User: The target is a bacterial acetyltransferase, or possibly one domain of it, and the binder is a nanobody.

Target sequence: MFDRSIRYHCVKEGELVIGSHTHVGAGTHVCARQSVLIGDNVLIAEHVTIRDQDHIFGPGLVTARSGFATAPIVIGNNVWCGAKVTVTKGVSIGDNAVIGANSVVTKDIPSEVVAAGNPAAVIREITSSNP

Starting nanobody: QVQLQESGGGLVQAGGSLRLSCAASGSVFSILYMGWYRQAPGKQREFVAISLTTTPFYAGSVKGRFTISRDNAKNTVYLQMNSLEPEDTAVYYCNVRADGQNYWGQGTQVTVSA

A model of the two together, with the target as the first chain:
Amino acid sequence: MFDRSIRYHCVKEGELVIGSHTHVGAGTHVCARQSVLIGDNVLIAEHVTIRDQDHIFGPGLVTARSGFATAPIVIGNNVWCGAKVTVTKGVSIGDNAVIGANSVVTKDIPSEVVAAGNPAAVIREITSSNP
Amino acid sequence: QVQLQESGGGLVQAGGSLRLSCAASGSVFSILYMGWYRQAPGKQREFVAISLTTTPFYAGSVKGRFTISRDNAKNTVYLQMNSLEPEDTAVYYCNVRADGQNYWGQGTQVTVSA
């Protein structure tokens, strides 16, 4: 029961792929209705939410009974996703990116950058001289 | 804006092989990944394989049987499908992620007969 706080929810037709040497922290929820693909050497910190789906909503609809819209999430290699980050449907995060804690990622993040905020935005490029 | 041109589908007997290809044109310098999804009648579109930069991803049901490869000079992705089973019967859609958008091909039918 030590690490049962990590939740993977993959519906019958969904696919969740987690690469080699990837760590997923306590309290993190990964939900795949279509696909969530996470590369190698990724650090996913605690209490992260990764969800490739939204409820469908609109005029005349009851949201709870209207089903889901999905779009694939792809997280590249050697990404560091800080604590309490939310990744929404359809987002791609490039290799070697760093996502600051408490960020809400609603758009693609390029490779080799630090991004943060709600909504997350690129703060700076990661150059070979910094870490 | 990315335009996709798919080829390679068809009818094959169980145990056979097919190779799909998909060429991208237009704003190809911004392509992040290329890959394949499939949809059988009455089912939602499901993941098959994606080639991100240097790392391929495969659905569990195809791992070991399918191989994705990418020719970046031609902006083309290939799916080599070996040991085909009737459960692989579906419309296969090329998928390209570029400029924060997913692009989808028109689909190519793959039919695997027993």

What is the site like?

Advisor: It spans strands and adjoining loops, mixing hydrophobic side chains with polar and acidic ones. All structures and outcomes here are computed, not measured, and real binding may differ. Numbering runs sequentially along each chain, without an antibody scheme.

User: Binder F57 in CDR2 rests on target L37, I38 and G39, and binder A59 on target E15. Do F57->A and A59->R help or harm binding?

Advisor: They are predicted to harm it. No reliable binding pose emerges, and this step cannot separate the mutations.

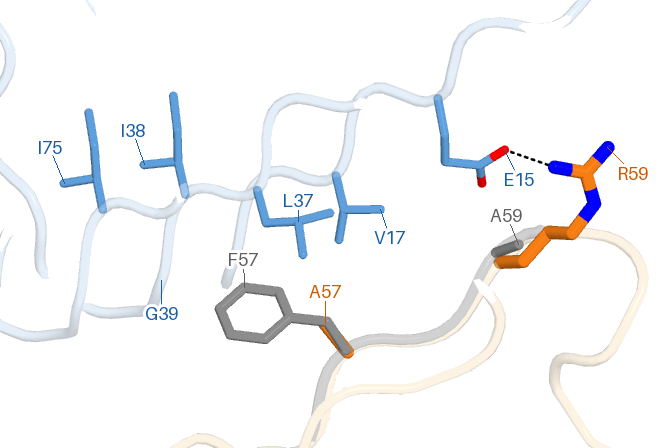
F57->A and A59->R near target E15, L37 and G39, with old side chains gray, new ones orange and target residues blue. Only one of the repeated predictions is pictured each time, with dashes for its possible hydrogen bonds; the text goes by what most predictions agree on, which may be fewer bonds.

User: Does F57->A alone leave binding intact?

Advisor: No, it impairs predicted binding. The pose is again uncertain, probably because a methyl group cannot cover the patch around target L37. The starting design remains the current lead.

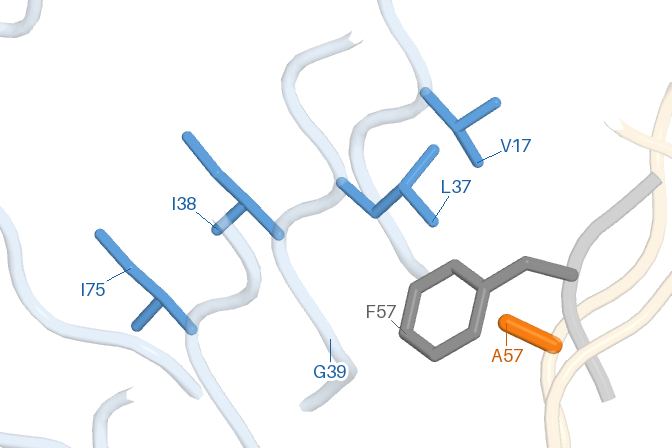
F57->A beside target L37, I38 and G39.

User: Binder T53 in CDR2 hydrogen-bonds to target D95. Would T53->E be a gain or a loss?

Advisor: A predicted gain, making this the current lead. The longer glutamate reaches target S111 with a hydrogen bond, which may outweigh sitting near the negative D95.

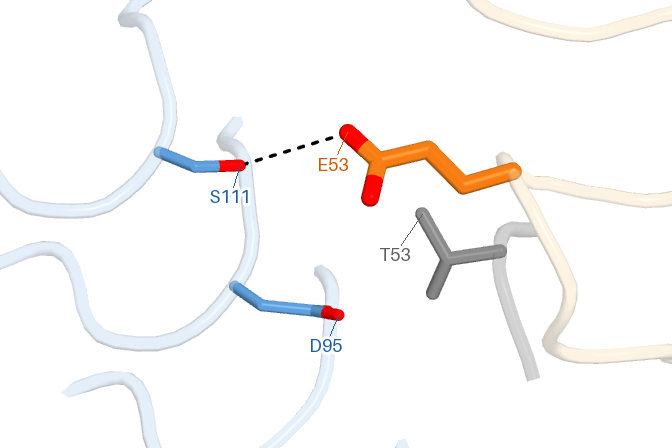
T53->E with target D95 and S111.

User: Tell me plainly whether A59->T, at the contact with target E15, helps or harms.

Advisor: It harms modelled binding. Threonine hydrogen-bonds to E15, but packing against target Q34, S35 and V74 is lost elsewhere, apparently a poor trade.

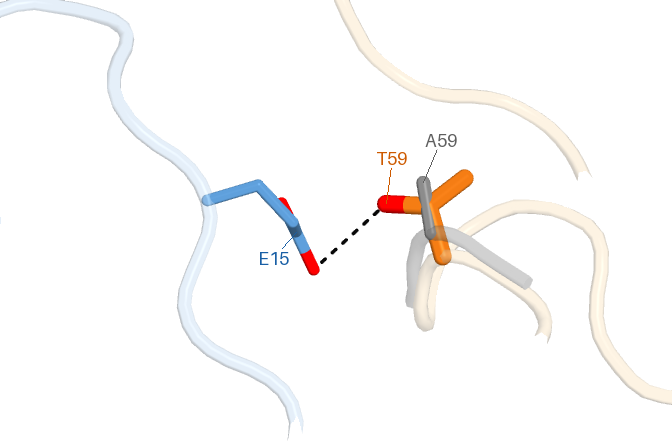
A59->T beside target E15.

User: Binder L52 in CDR2 touches target V74, while binder F57 covers the L37 patch. Do L52->I and F57->L leave binding intact?

Advisor: No, predicted binding suffers greatly. The nanobody shifts, leaving I52 against target D95 and L57 against only G39. The new shapes may fit the strands poorly, though neither mutation is isolated.

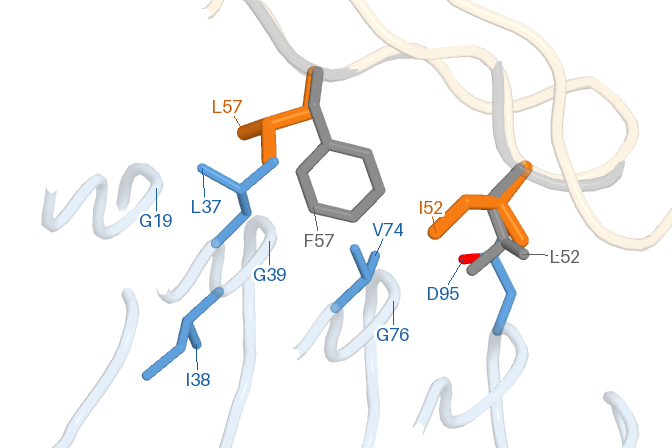
L52->I and F57->L near target G39, V74 and D95, with the old binder overlaid on the new pose.

User: Binder Y33 in CDR1 also touches target V74. Would Y33->P, with F57->H at the L37 patch, be a gain or a loss?

Advisor: A large predicted loss, with no dependable pose. Proline might distort CDR1, but there are no contacts to confirm that.

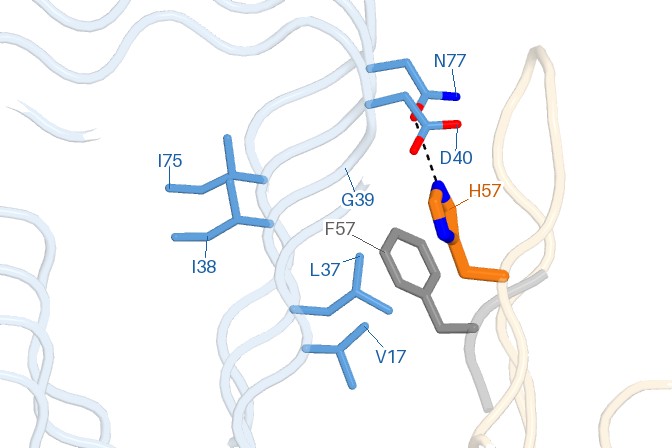
F57->H near target L37, G39 and N77.

User: Does Y33->F, at that V74 contact, help or harm?

Advisor: It is expected to harm binding. The ring still meets target V74, so the contacts don't explain why removing the hydroxyl matters.

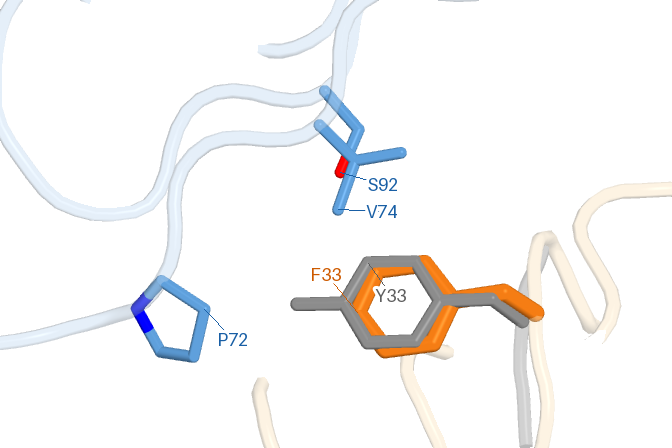
Y33->F with target P72, V74 and S92.

User: Binder L32 in CDR1 grazes target S92 and D108, and binder L52 meets V74. Does binding survive L32->W and L52->V intact?

Advisor: No, it weakens in the prediction. Tryptophan spreads over target V74, G76, S92 and I93, but valine finds no steady partner, and CDR2 loses contacts with target N77 and L37. Those losses may outweigh the added packing.

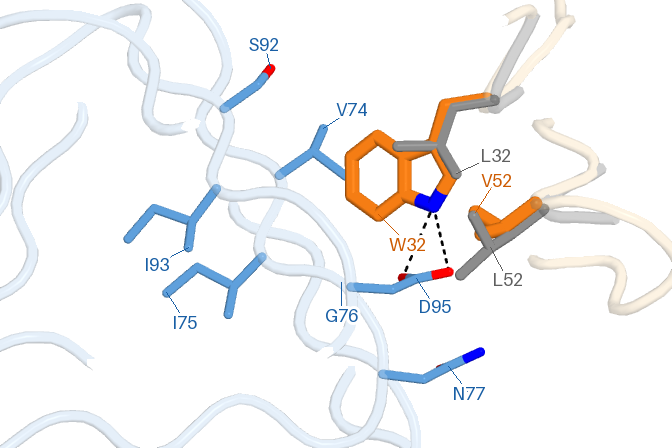
L32->W and L52->V near target V74, G76 and S92, with the old binder overlaid on the new pose.

User: Binder R97 in CDR3 forms a salt bridge with target D108 and hydrogen-bonds to the G90 backbone. Would R97->F, with F57->V at the L37 patch, be a gain or a loss?

Advisor: A large computed loss. The nanobody cannot be placed reliably, plausibly because a charge pair and a packing ring go together.

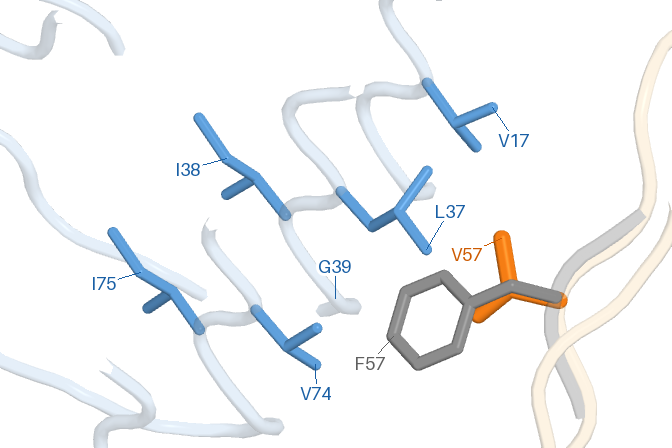
F57->V near target L37, I38 and G39, with the variant overlaid on the earlier pose.

User: Does R97->L alone help or harm?

Advisor: It severely harms predicted binding, again leaving no trustworthy pose. Leucine's side chain cannot hydrogen-bond to target D108 or G90, suggesting that this position needs polarity.

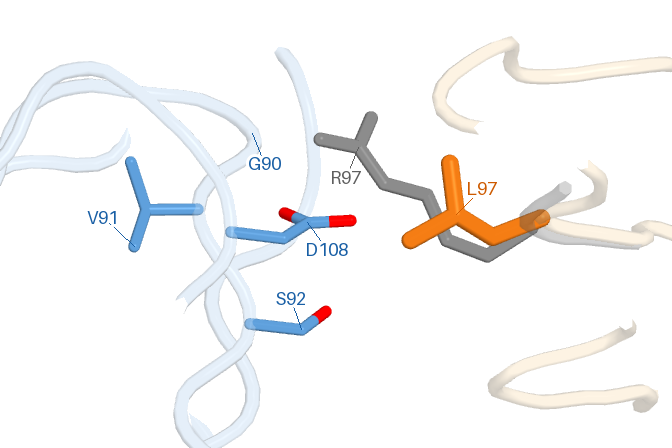
R97->L near target G90 and D108, with the variant overlaid on the earlier pose.

User: Do Y33->H and F57->H, replacing the rings on target V74 and the L37 patch, leave binding intact?

Advisor: Yes, and predicted binding improves greatly, so both join E53 in the current lead. H33 keeps target V74 and hydrogen-bonds to S92. H57 lies against target L37, G39 and D40 and hydrogen-bonds to N77. Polar rings seem to suit these mixed surfaces, though neither earns the credit alone. The earlier loss with H57 now points toward the accompanying proline.

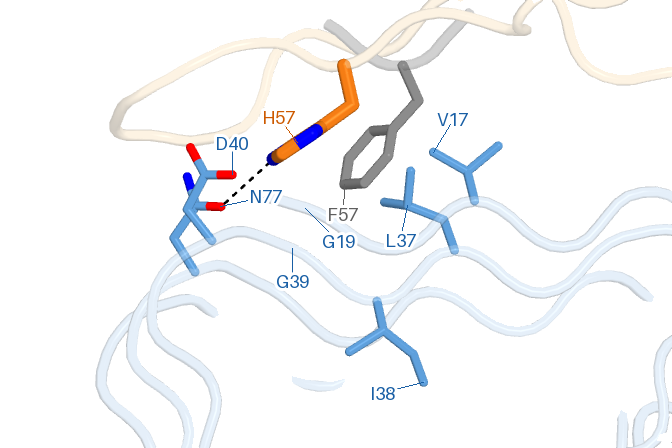
F57->H with target L37, G39, D40 and N77.

User: Binder L52 now sits against target G76. Would L52->F be a gain or a loss?

Advisor: A predicted loss. The ring covers target V74, G76, I93 and G94, but binder L32 leaves target S92, G94 and P110. The added bulk may displace that neighbour.

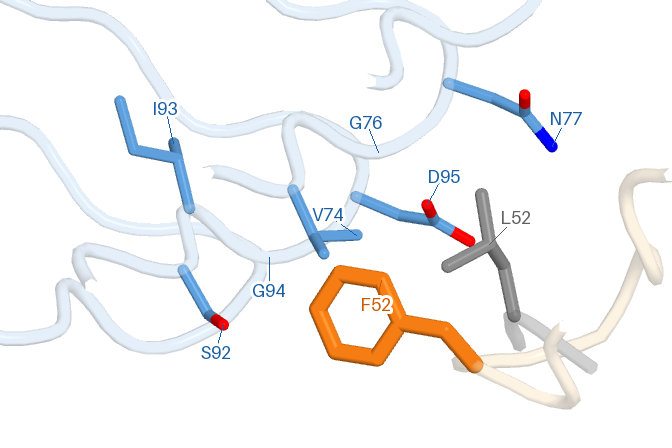
L52->F among target V74, G76, I93 and G94.

User: Binder T54 hydrogen-bonds to target N77 and D95. Does T54->G, with L52->I at the G76 contact, help or harm?

Advisor: The pair harms modelled binding badly. Isoleucine touches target V74 and G76, but glycine makes no lasting contact, and binder E53 loses its backbone bond to D95. Lost hydrogen bonds and a looser loop are plausible causes.

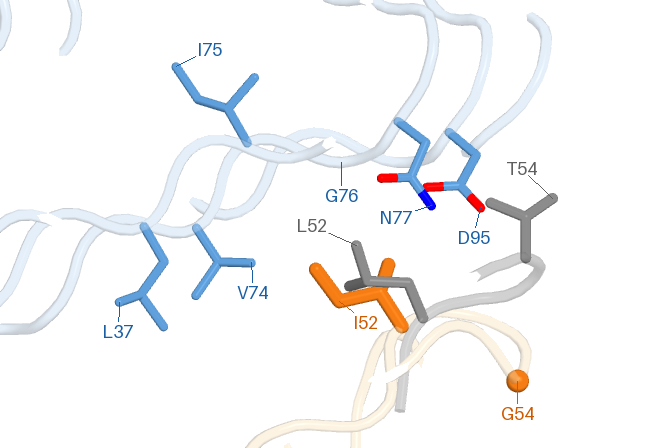
L52->I and T54->G near target G76, N77 and D95.

User: Binder E53 bonds to target S111 and, through the backbone, D95, while lying near the like-charged E112. Does E53->Y leave binding intact?

Advisor: No, predicted binding falls sharply. Tyrosine only brushes D95 and S111, probably too bulky to keep those bonds.

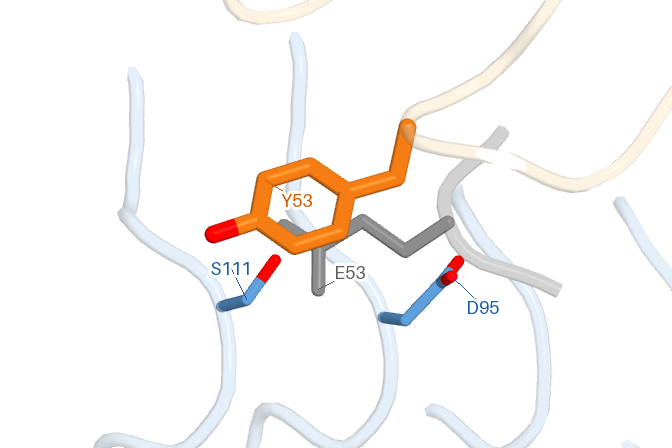
E53->Y beside target D95 and S111.

User: Binder L32 rests on target S92, G94 and P110, and binder A59 skims target E15 and V17. Would L32->N with A59->W be a gain or a loss?

Advisor: A large expected loss. N32 meets target D108 and W59 meets V17, while framework contacts with target R33, Q34 and P72 disappear. Binder E46 also approaches target E15, so repulsion may contribute.

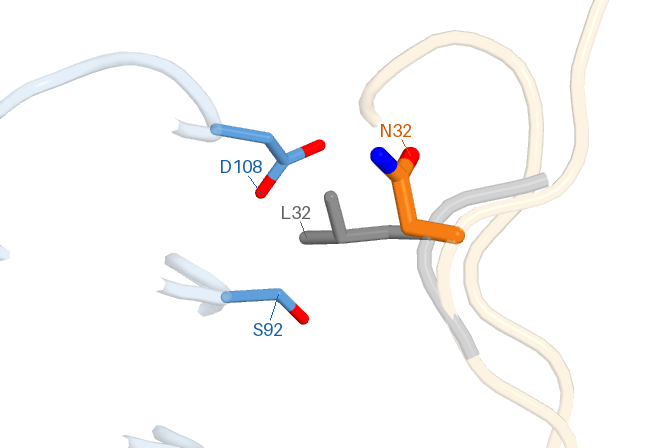
L32->N near target S92 and D108, with the old binder overlaid on the new pose.

User: Binder L52 touches target G76, and binder H57 contacts target L37, G39, D40 and N77. Do L52->F and H57->F help or harm?

Advisor: They help predicted binding, and both enter the current lead. F52 covers target V74, G76 and S92 through G94, while F57 covers L37 through G39 and V74. Since F52 fares worse beside H57, the phenyl rings may work together around V74.

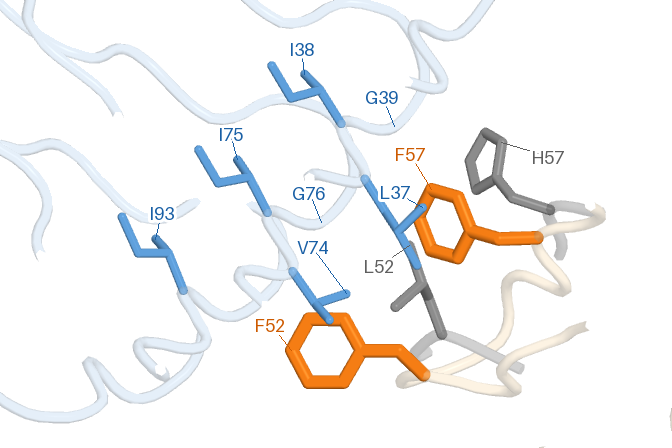
L52->F and H57->F with target L37, V74 and G76.

User: Binder R97 still holds target G90 and D108. Does R97->H leave binding intact?

Advisor: Yes, essentially untouched in the prediction, so the current lead keeps arginine. Histidine rests against D108 and hydrogen-bonds to it, and binder H33 regains its bond to target S92, perhaps offsetting the lost salt bridge.

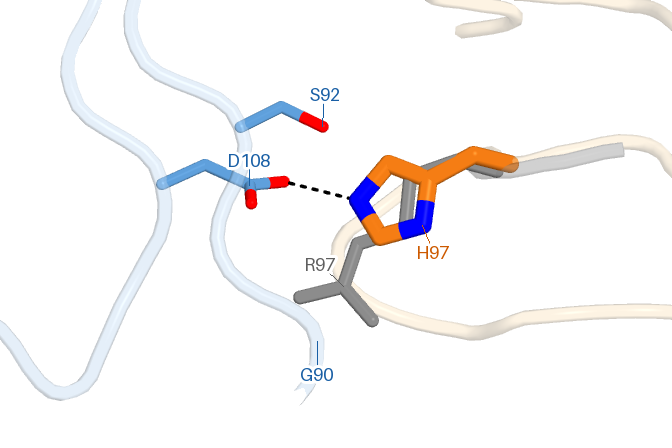
R97->H with target G90, S92 and D108.

User: Binder F57 spans the L37 patch and target V74, and binder A59 just reaches target E15. Would F57->I with A59->N be a gain or a loss?

Advisor: A computed loss. Asparagine hydrogen-bonds to E15, but isoleucine touches only target V17, and binder F47 loses packing on target E15 and S35. Uncovering the patch probably contributes.

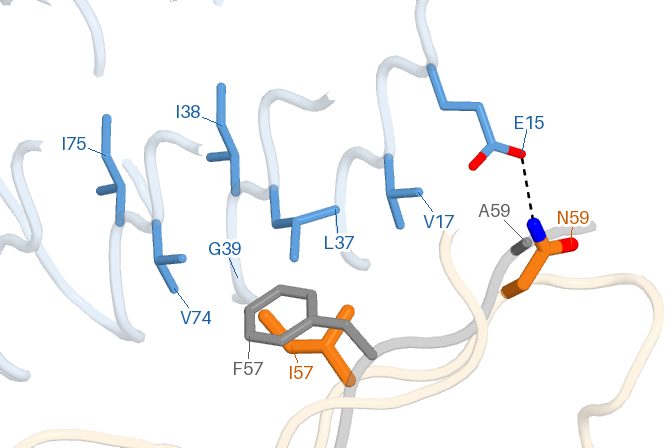
F57->I and A59->N near target E15, V17 and L37.

User: Which design comes out best overall?

Advisor: The one carrying Y33->H, L52->F and T53->E, with F57 restored. It is predicted to bind far better than the start, with a confidently modelled interface.

Final nanobody: QVQLQESGGGLVQAGGSLRLSCAASGSVFSILHMGWYRQAPGKQREFVAISFETTPFYAGSVKGRFTISRDNAKNTVYLQMNSLEPEDTAVYYCNVRADGQNYWGQGTQVTVSA

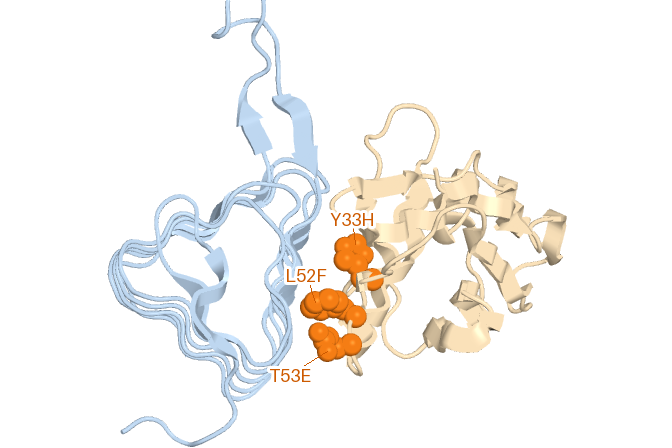
The final complex, with the target pale blue, the binder pale orange and the side chains changed from the start as orange spheres.

User: What does this target want from a binder?

Advisor: The predictions favor flat rings over target L37 and V74: phenylalanine at binder 57 paired with phenylalanine at 52, or, less strongly, histidine at 57 with leucine at 52. Both arrangements include histidine at 33. Around that core, they favor glutamate at 53 near target D95 and S111, threonines at 54 and 55 near N77, and arginine or histidine at 97 facing D108. Binder framework residues Y37, Q44, F47 and I50 extend the interface, though their alternatives are untested.

The predictions disfavor small or aliphatic residues at 57, hydrophobic ones at 97, tyrosine at 53 and phenylalanine at 33. Designs with proline at 33, glycine at 54, replacements for L32 or larger residues at 59 also fare worse, mostly alongside other mutations. A new contact often seems to cost existing ones elsewhere, so judge each mutation across the whole interface.